A minibinder against a bacterial toxin

The binder covered a mixed surface on its target, a bacterial toxin: a strand with exposed backbone, two helical stretches joined by a glycine-containing turn, and a neighboring loop bearing an aspartate. The 66-residue minibinder met this surface with its N-terminal loop and its first and third helices. Every structure and every effect on binding described here was computed rather than measured.

Target sequence: MAEYQCTREEVQQFLNRVKALIPQKDKVTINISPWKGHKVNKTLTYMTETGIGLEDILNVLYKLQVCHYSYTADDRNIHFKGQQVWIFGLRKNIVDKDEDLYIKLKILTTEEDILLIMSFHPENPGCDEQRLQFPYKNTKEI

Starting binder: QYLDKGYSKDEKILISLKKETIRYLRRGKYEKAKKAFEKFKKVFFEAGLENNLLFFQQYRYLKSRL

Predicted complex (target, then binder):
């Protein structure tokens, strides 16, 4: 998956679309499949361990800003032309624990826009994942 | 498998109770966590949510901690 940085303005436009979808009933969904390929779904695990639900996640997404943006990647599924996956991160207290969150979002742009939350879990900690970098981290809140 | 925001009344109660239970556990308040989990169990089984992946996994997780 090729990773790249969209402009500050493109990120803001994406966030505007996200925030417009959040209040719309049935326009938001989250991937809680037990497996993503051959890996455990970290979002399902995190929701299980913390007890957070979709509304808790949406509250965090609504507060995303350009400074939380990390990178964009093209979706490998070419059935939907121009589909992009957008990665954000921010530090947030979740159920009495501070977490550096990894957030992956996609807007499905068929007949109507649908916000797909592909990932919402701690930036792992693992041994083989690089920490997120934030190209606009010095952007003041707008 | 995908989850949307169309939760039933019982599902909303379970979400609240699972967060409460986890919050008490993280604060070291074991007896309060156990009481919250007993309420979770009652609603979970009475609502027949054993086939709901998220709530079933949450039940199993809390059971293993309490």

Each variant was made from the current lead, at first the starting binder. Edits always refer to binder residues.

1. L3Y, K18I and R26E changed three contact points. L3 had paired with the backbone of target I30, K18 had rested on target G51, and R26 had hydrogen-bonded to the backbone of target I94 and V95. The calculation disfavored the variant. It could not be placed reliably, so the cause was uncertain, though glutamate cannot donate arginine's hydrogen bonds.

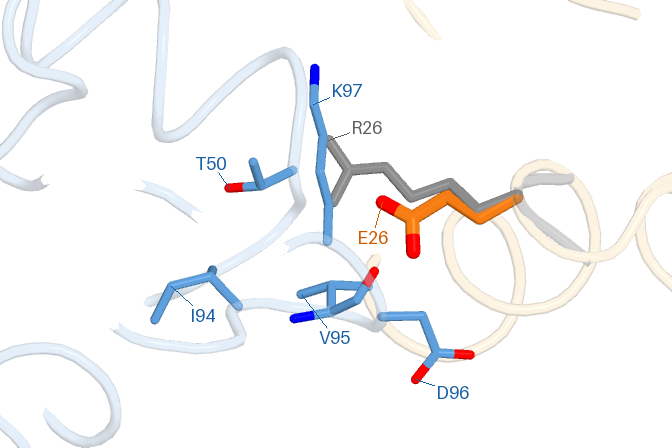
R26E laid onto the earlier pose near target I94, V95 and D96, with the old side chain gray, the new one orange and target residues blue. Each close-up shows one of several predicted models, with close polar atoms joined by dashes; the text counts only contacts that most of the models share.

2. K18S shortened the lysine on target G51, while Q57R replaced a glutamine that grazed target L44 and T48. This was a far better predicted binder and became the current lead. S18 kept the glycine contact, R57 settled against L44 and T48, and binder Y7 and I15 reached target G53. A small residue may let the first helix approach the turn, but neither edit was tested alone.

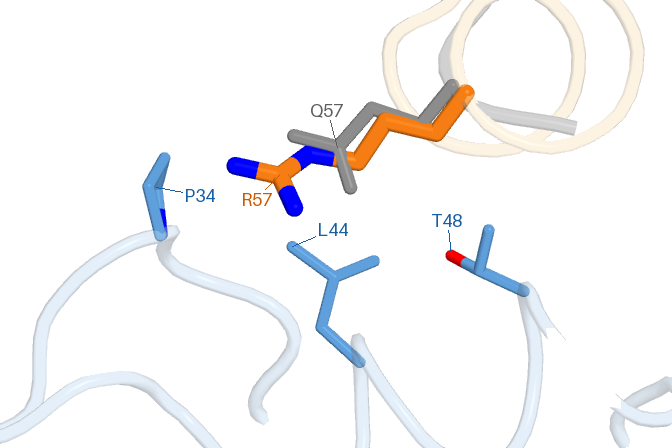
Q57R beside target P34, L44 and T48.

3. K19F replaced a lysine that lay across target G51, I52 and V95 and formed a salt bridge with D56. The calculation strongly disfavored it. No dependable pose emerged, but a neutral ring cannot pair with aspartate, which probably explained the loss.

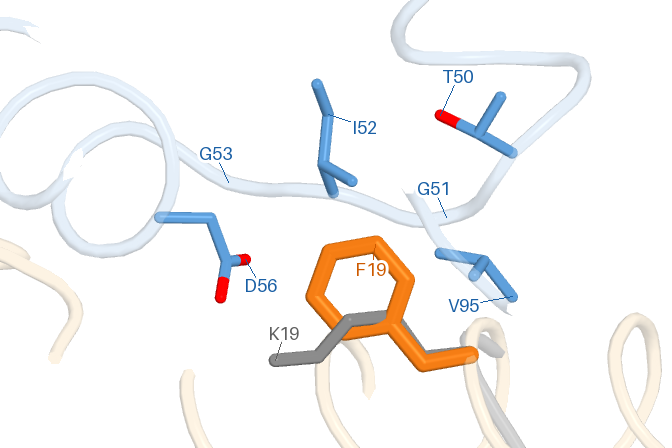
K19F laid onto the earlier pose near target G51, I52, D56 and V95.

4. D4N neutralized an aspartate at the fringe of target D26, V28, T29 and L54, and R23Y replaced an arginine resting on target D96. The result was a much poorer predicted binder. Its placement was unresolved; removing positive charge beside D96 was one plausible cause.

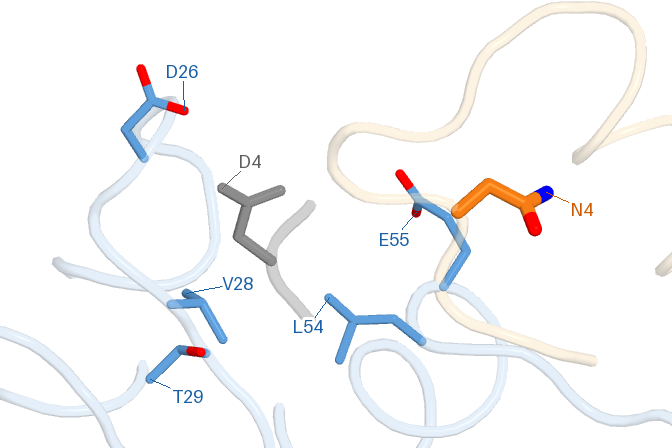
D4N laid onto the earlier pose near target D26, V28 and T29.

5. Q1L, R26K and R57K came together. Q1 had hydrogen-bonded to target I32 and S33, R26 to target I94 and V95, and R57 had leaned on target L44 and T48. The combination was heavily disfavored by the calculation and gave no trustworthy pose. Net charge was unchanged, suggesting that side-chain shape or hydrogen bonding mattered at one or more of these sites.

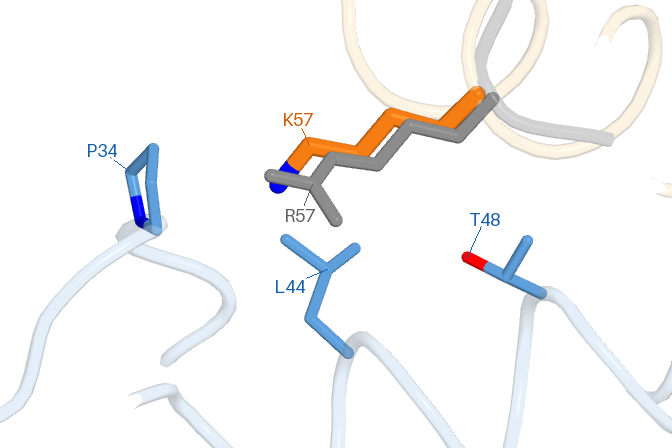
R57K laid onto the earlier pose near target P34, L44 and T48.

6. D4Q, I22R and L53R altered the loosely engaged aspartate, an isoleucine seated on target E49, T50 and V95, and a leucine against target P34. This made a far poorer predicted binder. R22 hydrogen-bonded to the backbone of target T48 and E49 but left V95, and binder R26 lost its bond to target I94. The new polar contacts may not have repaid the lost nonpolar fit.

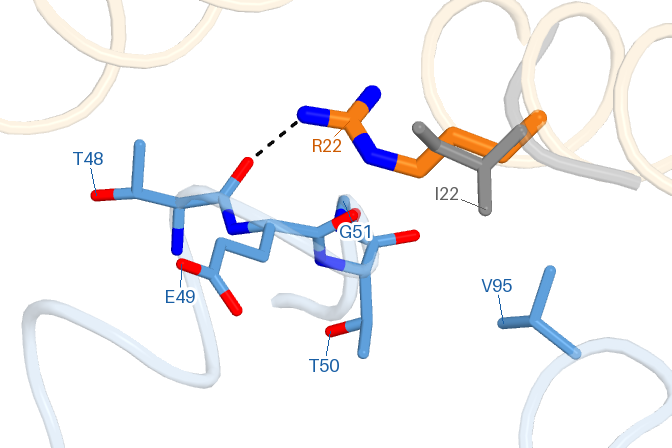
I22R among target T48, E49, T50, G51 and V95.

7. Y2F removed the hydroxyl from a tyrosine lying on target T29, I30, N31 and L116, while I22H replaced the isoleucine on target E49, T50 and V95. The calculation strongly disfavored the pair. With no reliable pose, the cause stayed open, although a second polar replacement at position 22 hinted at a need for a nonpolar group there.

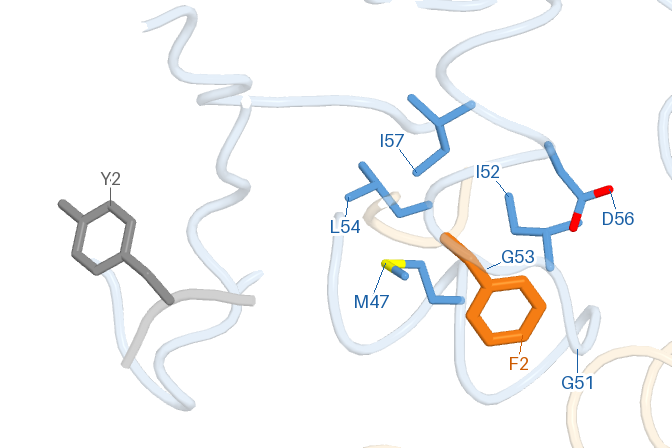
Y2F laid onto the earlier pose, with target M47, I52, L54 and D56 drawn.

8. K19Y, R23E and R26E replaced three basic residues, which had met target D56, D96 and the I94–V95 backbone, respectively. The variant was a much poorer predicted binder and could not be positioned with confidence. Turning this helix face acidic probably set it against the target's aspartates.

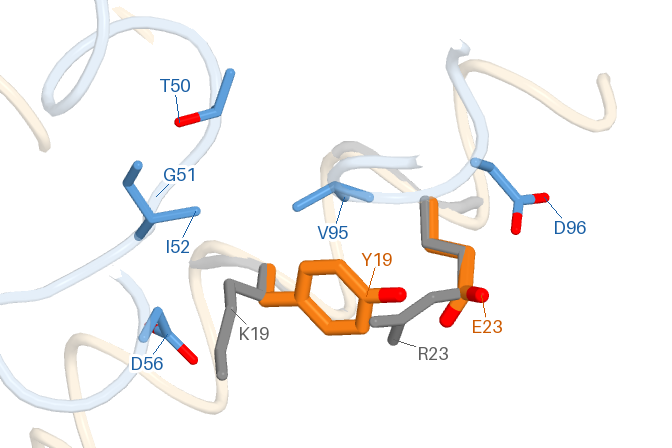
K19Y and R23E laid onto the earlier pose near target D56, V95 and D96.

9. Y2E exchanged the ring covering target T29 to N31 and L116 for an acid, and S18F enlarged the serine on target G51. Together they were sharply disfavored by the calculation. No credible pose was found; crowding at the glycine turn was a possible cause, inseparable here from the loss of tyrosine.

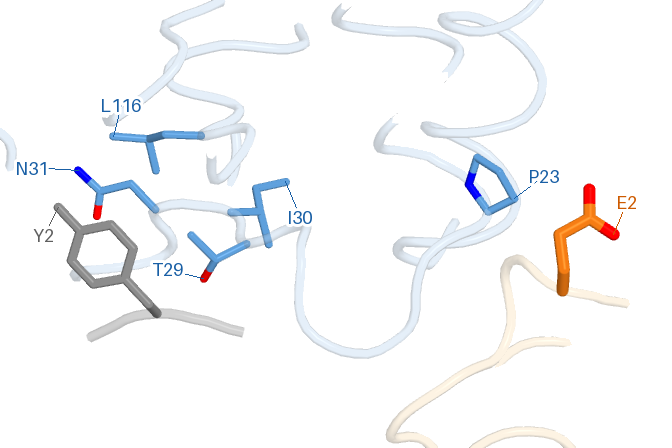
Y2E laid onto the earlier pose near target T29, I30, N31 and L116.

10. R57S alone trimmed the arginine lying against target L44 and T48. The calculation favored it, and it became the current lead. S57 retained only T48, while binder I15 gained contact with target I52. A long side chain was apparently unnecessary here, and removing it may have eased the seating of the helices.

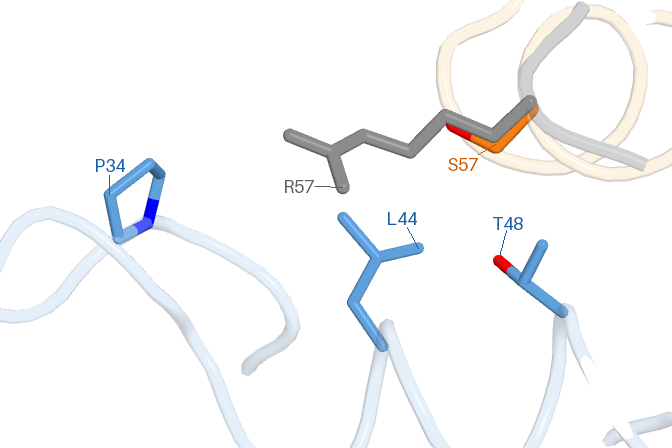
R57S beside target P34, L44 and T48.

11. D4K, K5N and E50Q all fell in loops. D4 by now hydrogen-bonded to target T29; K5 bonded to the backbone of target I22 and P23 and touched K25, L54 and L58; binder E50 had no lasting partner. Predicted binding was about the same, and the current lead stayed. K4 made only glancing contacts, Q50 remained free, and N5 bonded to the backbone of target Q24 and D26, perhaps offsetting the losses.

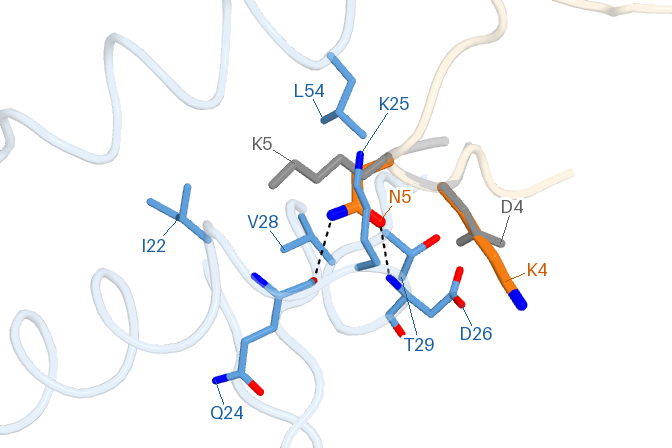
K5N and D4K near target Q24, D26, V28 and T29.

12. K5N returned with Y61F, replacing the same lysine and a tyrosine resting on target T48 and E49. This variant was a far poorer predicted binder. The pose shifted, N5 found no steady partner, F61 moved to target L44 and M47, and the binder's first two residues lost contacts. Since K5N had been tolerated in other company, suspicion fell on the missing hydroxyl, without proof.

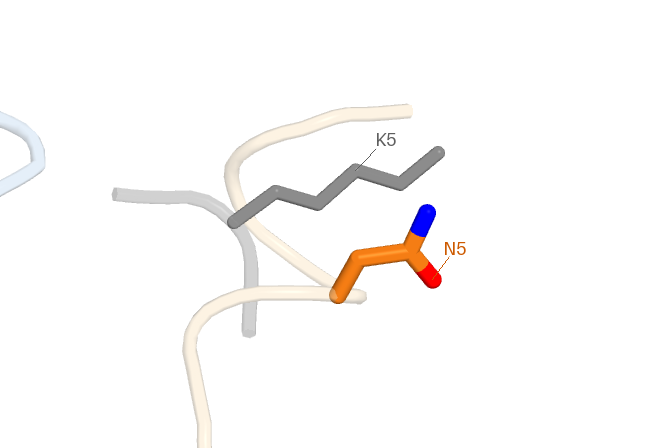
K5N with the old binder laid onto the new pose and no target residue near enough to draw.

13. D4F, K5Y and Q58N replaced three hydrogen-bonding residues: D4 had bonded to target T29, K5 to the backbone of target I22 and P23, and Q58 to that of target M47. The variant was favored by the calculation and became the current lead. F4 lay against target L54, E55 and L58 and paired its backbone with D26 and V28. Y5 touched target D26, binder L3 gained target D26 and I114, and N58 largely withdrew. Covering the leucines plausibly outweighed contacts lost by binder Q1 and Y2, though no edit was isolated.

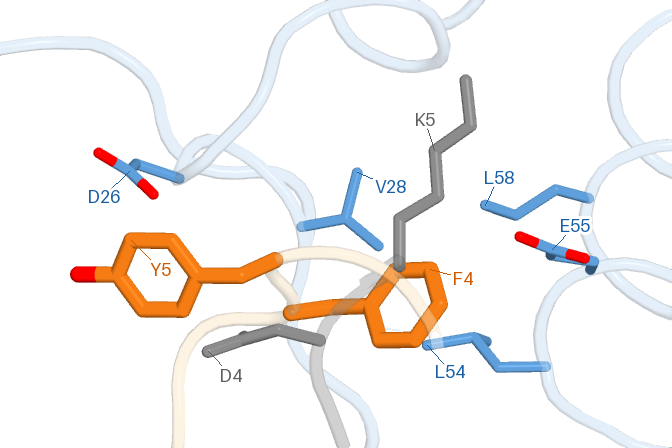
K5Y and D4F near target D26, V28, L54, E55 and L58, with the old binder laid onto the new pose.

14. K19E reversed the charge of the lysine paired with target D56. The calculation strongly disfavored this single edit. No pose was dependable, but an attraction had presumably become a repulsion, reinforcing the lesson of K19F.

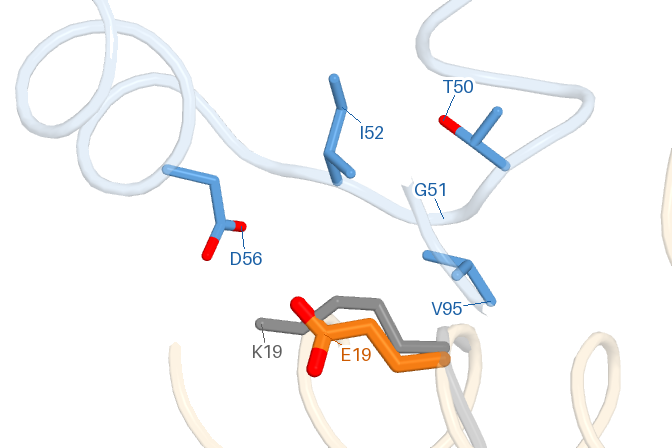
K19E laid onto the earlier pose near target I52, D56 and V95.

15. F4W, R23L and L53Y changed the ring on target L54 and L58, the arginine salt-bridged to target D96, and the leucine now on target I32 and L44. A poorer predicted binder resulted. W4 only skimmed the surface, without the backbone pairing; L23 touched target V95 and D96 with no salt bridge; and Y53 met target P34 and L44. Either an oversized ring or the lost charge could have contributed.

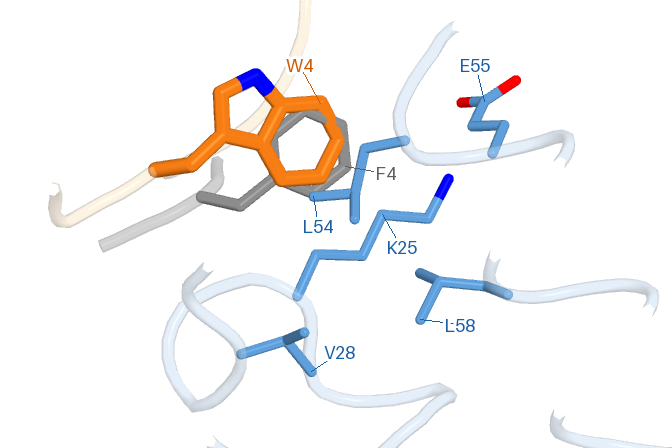
F4W near target V28, L54, E55 and L58.

16. S18L put leucine in place of the serine against target G51. On its own, it gave a much poorer predicted binder. Although the complex could not be modelled confidently, the result suggested little room against the turn, consistent with the variants carrying isoleucine or phenylalanine there.

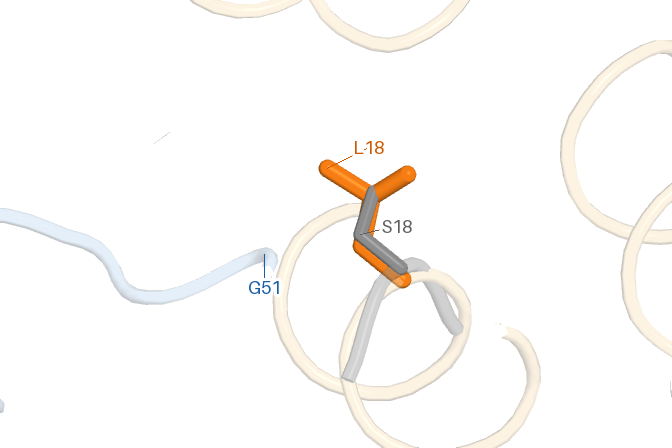
S18L laid onto the earlier pose beside target G51.

17. Y2R replaced a tyrosine whose backbone bonded to target T29, and L54K a leucine touching target M47. The calculation had no clear preference, so the current lead was kept. R2 preserved the bond, which needs no particular side chain. K54 still touched M47, probably through its hydrocarbon stem, and added a bond to the backbone of target I52 without evident benefit.

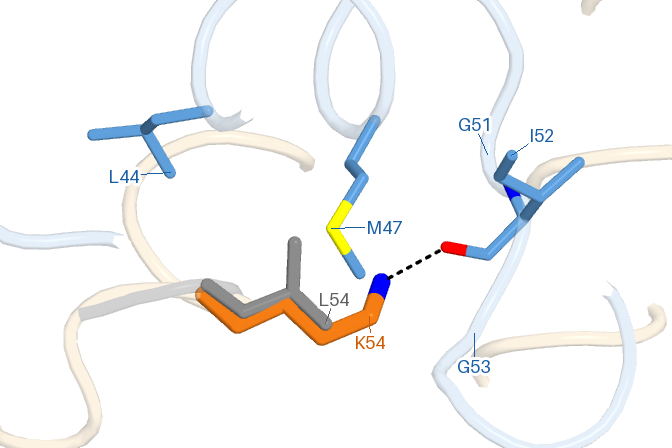
L54K near target L44, M47 and I52.

18. Y2Q changed the same tyrosine by target T29, and I15H replaced an isoleucine on target G53. The variant was about as good a predicted binder and was not carried forward. Q2 kept its backbone bond, while H15 bonded to the backbone of target G51, and binder N58 to that of target M47 and T48. Binder F4 lost target E55 and L58, so gains and losses may have cancelled.

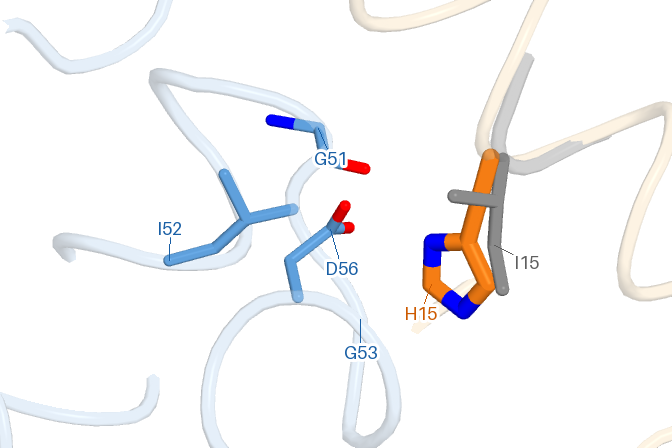
I15H beside target G51, I52, G53 and D56.

19. Y5K, S18D and K19E altered the tyrosine on target D26, the serine on target G51 and the lysine paired with target D56. The set was heavily disfavored by the calculation, leaving no reliable pose. K19E alone had done similar damage, and a second acid near D56 may have added repulsion.

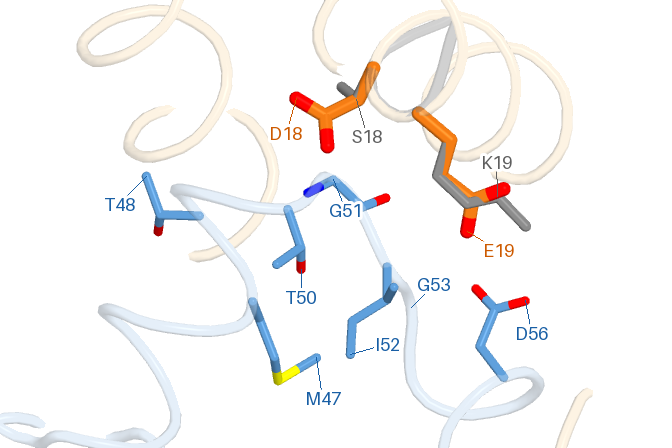
K19E and S18D laid onto the earlier pose near target G51, I52 and D56.

The best design overall was variant 13, which differed from the start by D4F, K5Y, K18S, Q57S and Q58N. It was a far better predicted binder than the starting design, and its interface was modelled with confidence.

Final binder: QYLFYGYSKDEKILISLSKETIRYLRRGKYEKAKKAFEKFKKVFFEAGLENNLLFFSNYRYLKSRL

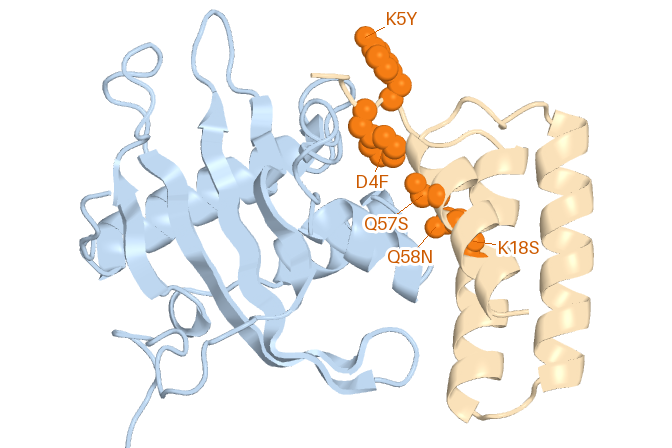
The final complex, with the target pale blue, the binder pale orange and side chains that differ from the start as orange spheres.

The predictions favored a basic face on the binder's first helix: K19 paired with target D56, R23 and R27 with target D96, and R26 bonded to the backbone of target I94 and V95. Single edits gave the firmest support to lysine at 19 and a small residue at 18, against target G51. The case for nonpolar I22 and for the arginines rested on combined edits or, for R27, on contacts alone.

In the binder's N-terminal loop, the favored arrangement put phenylalanine at 4 over target L54 and L58, with its backbone paired to target D26 and V28 and binder L3, Y5 and Y7 packed alongside. On the third helix, serine was preferred to arginine at 57, and Y61 remained against target T48 and E49. Binder positions 2, 15 and 54 accepted polar replacements in the final setting. The predictions argued against acids on the basic face, bulk at 18, and hydrogen bonds gained at the expense of existing nonpolar contacts.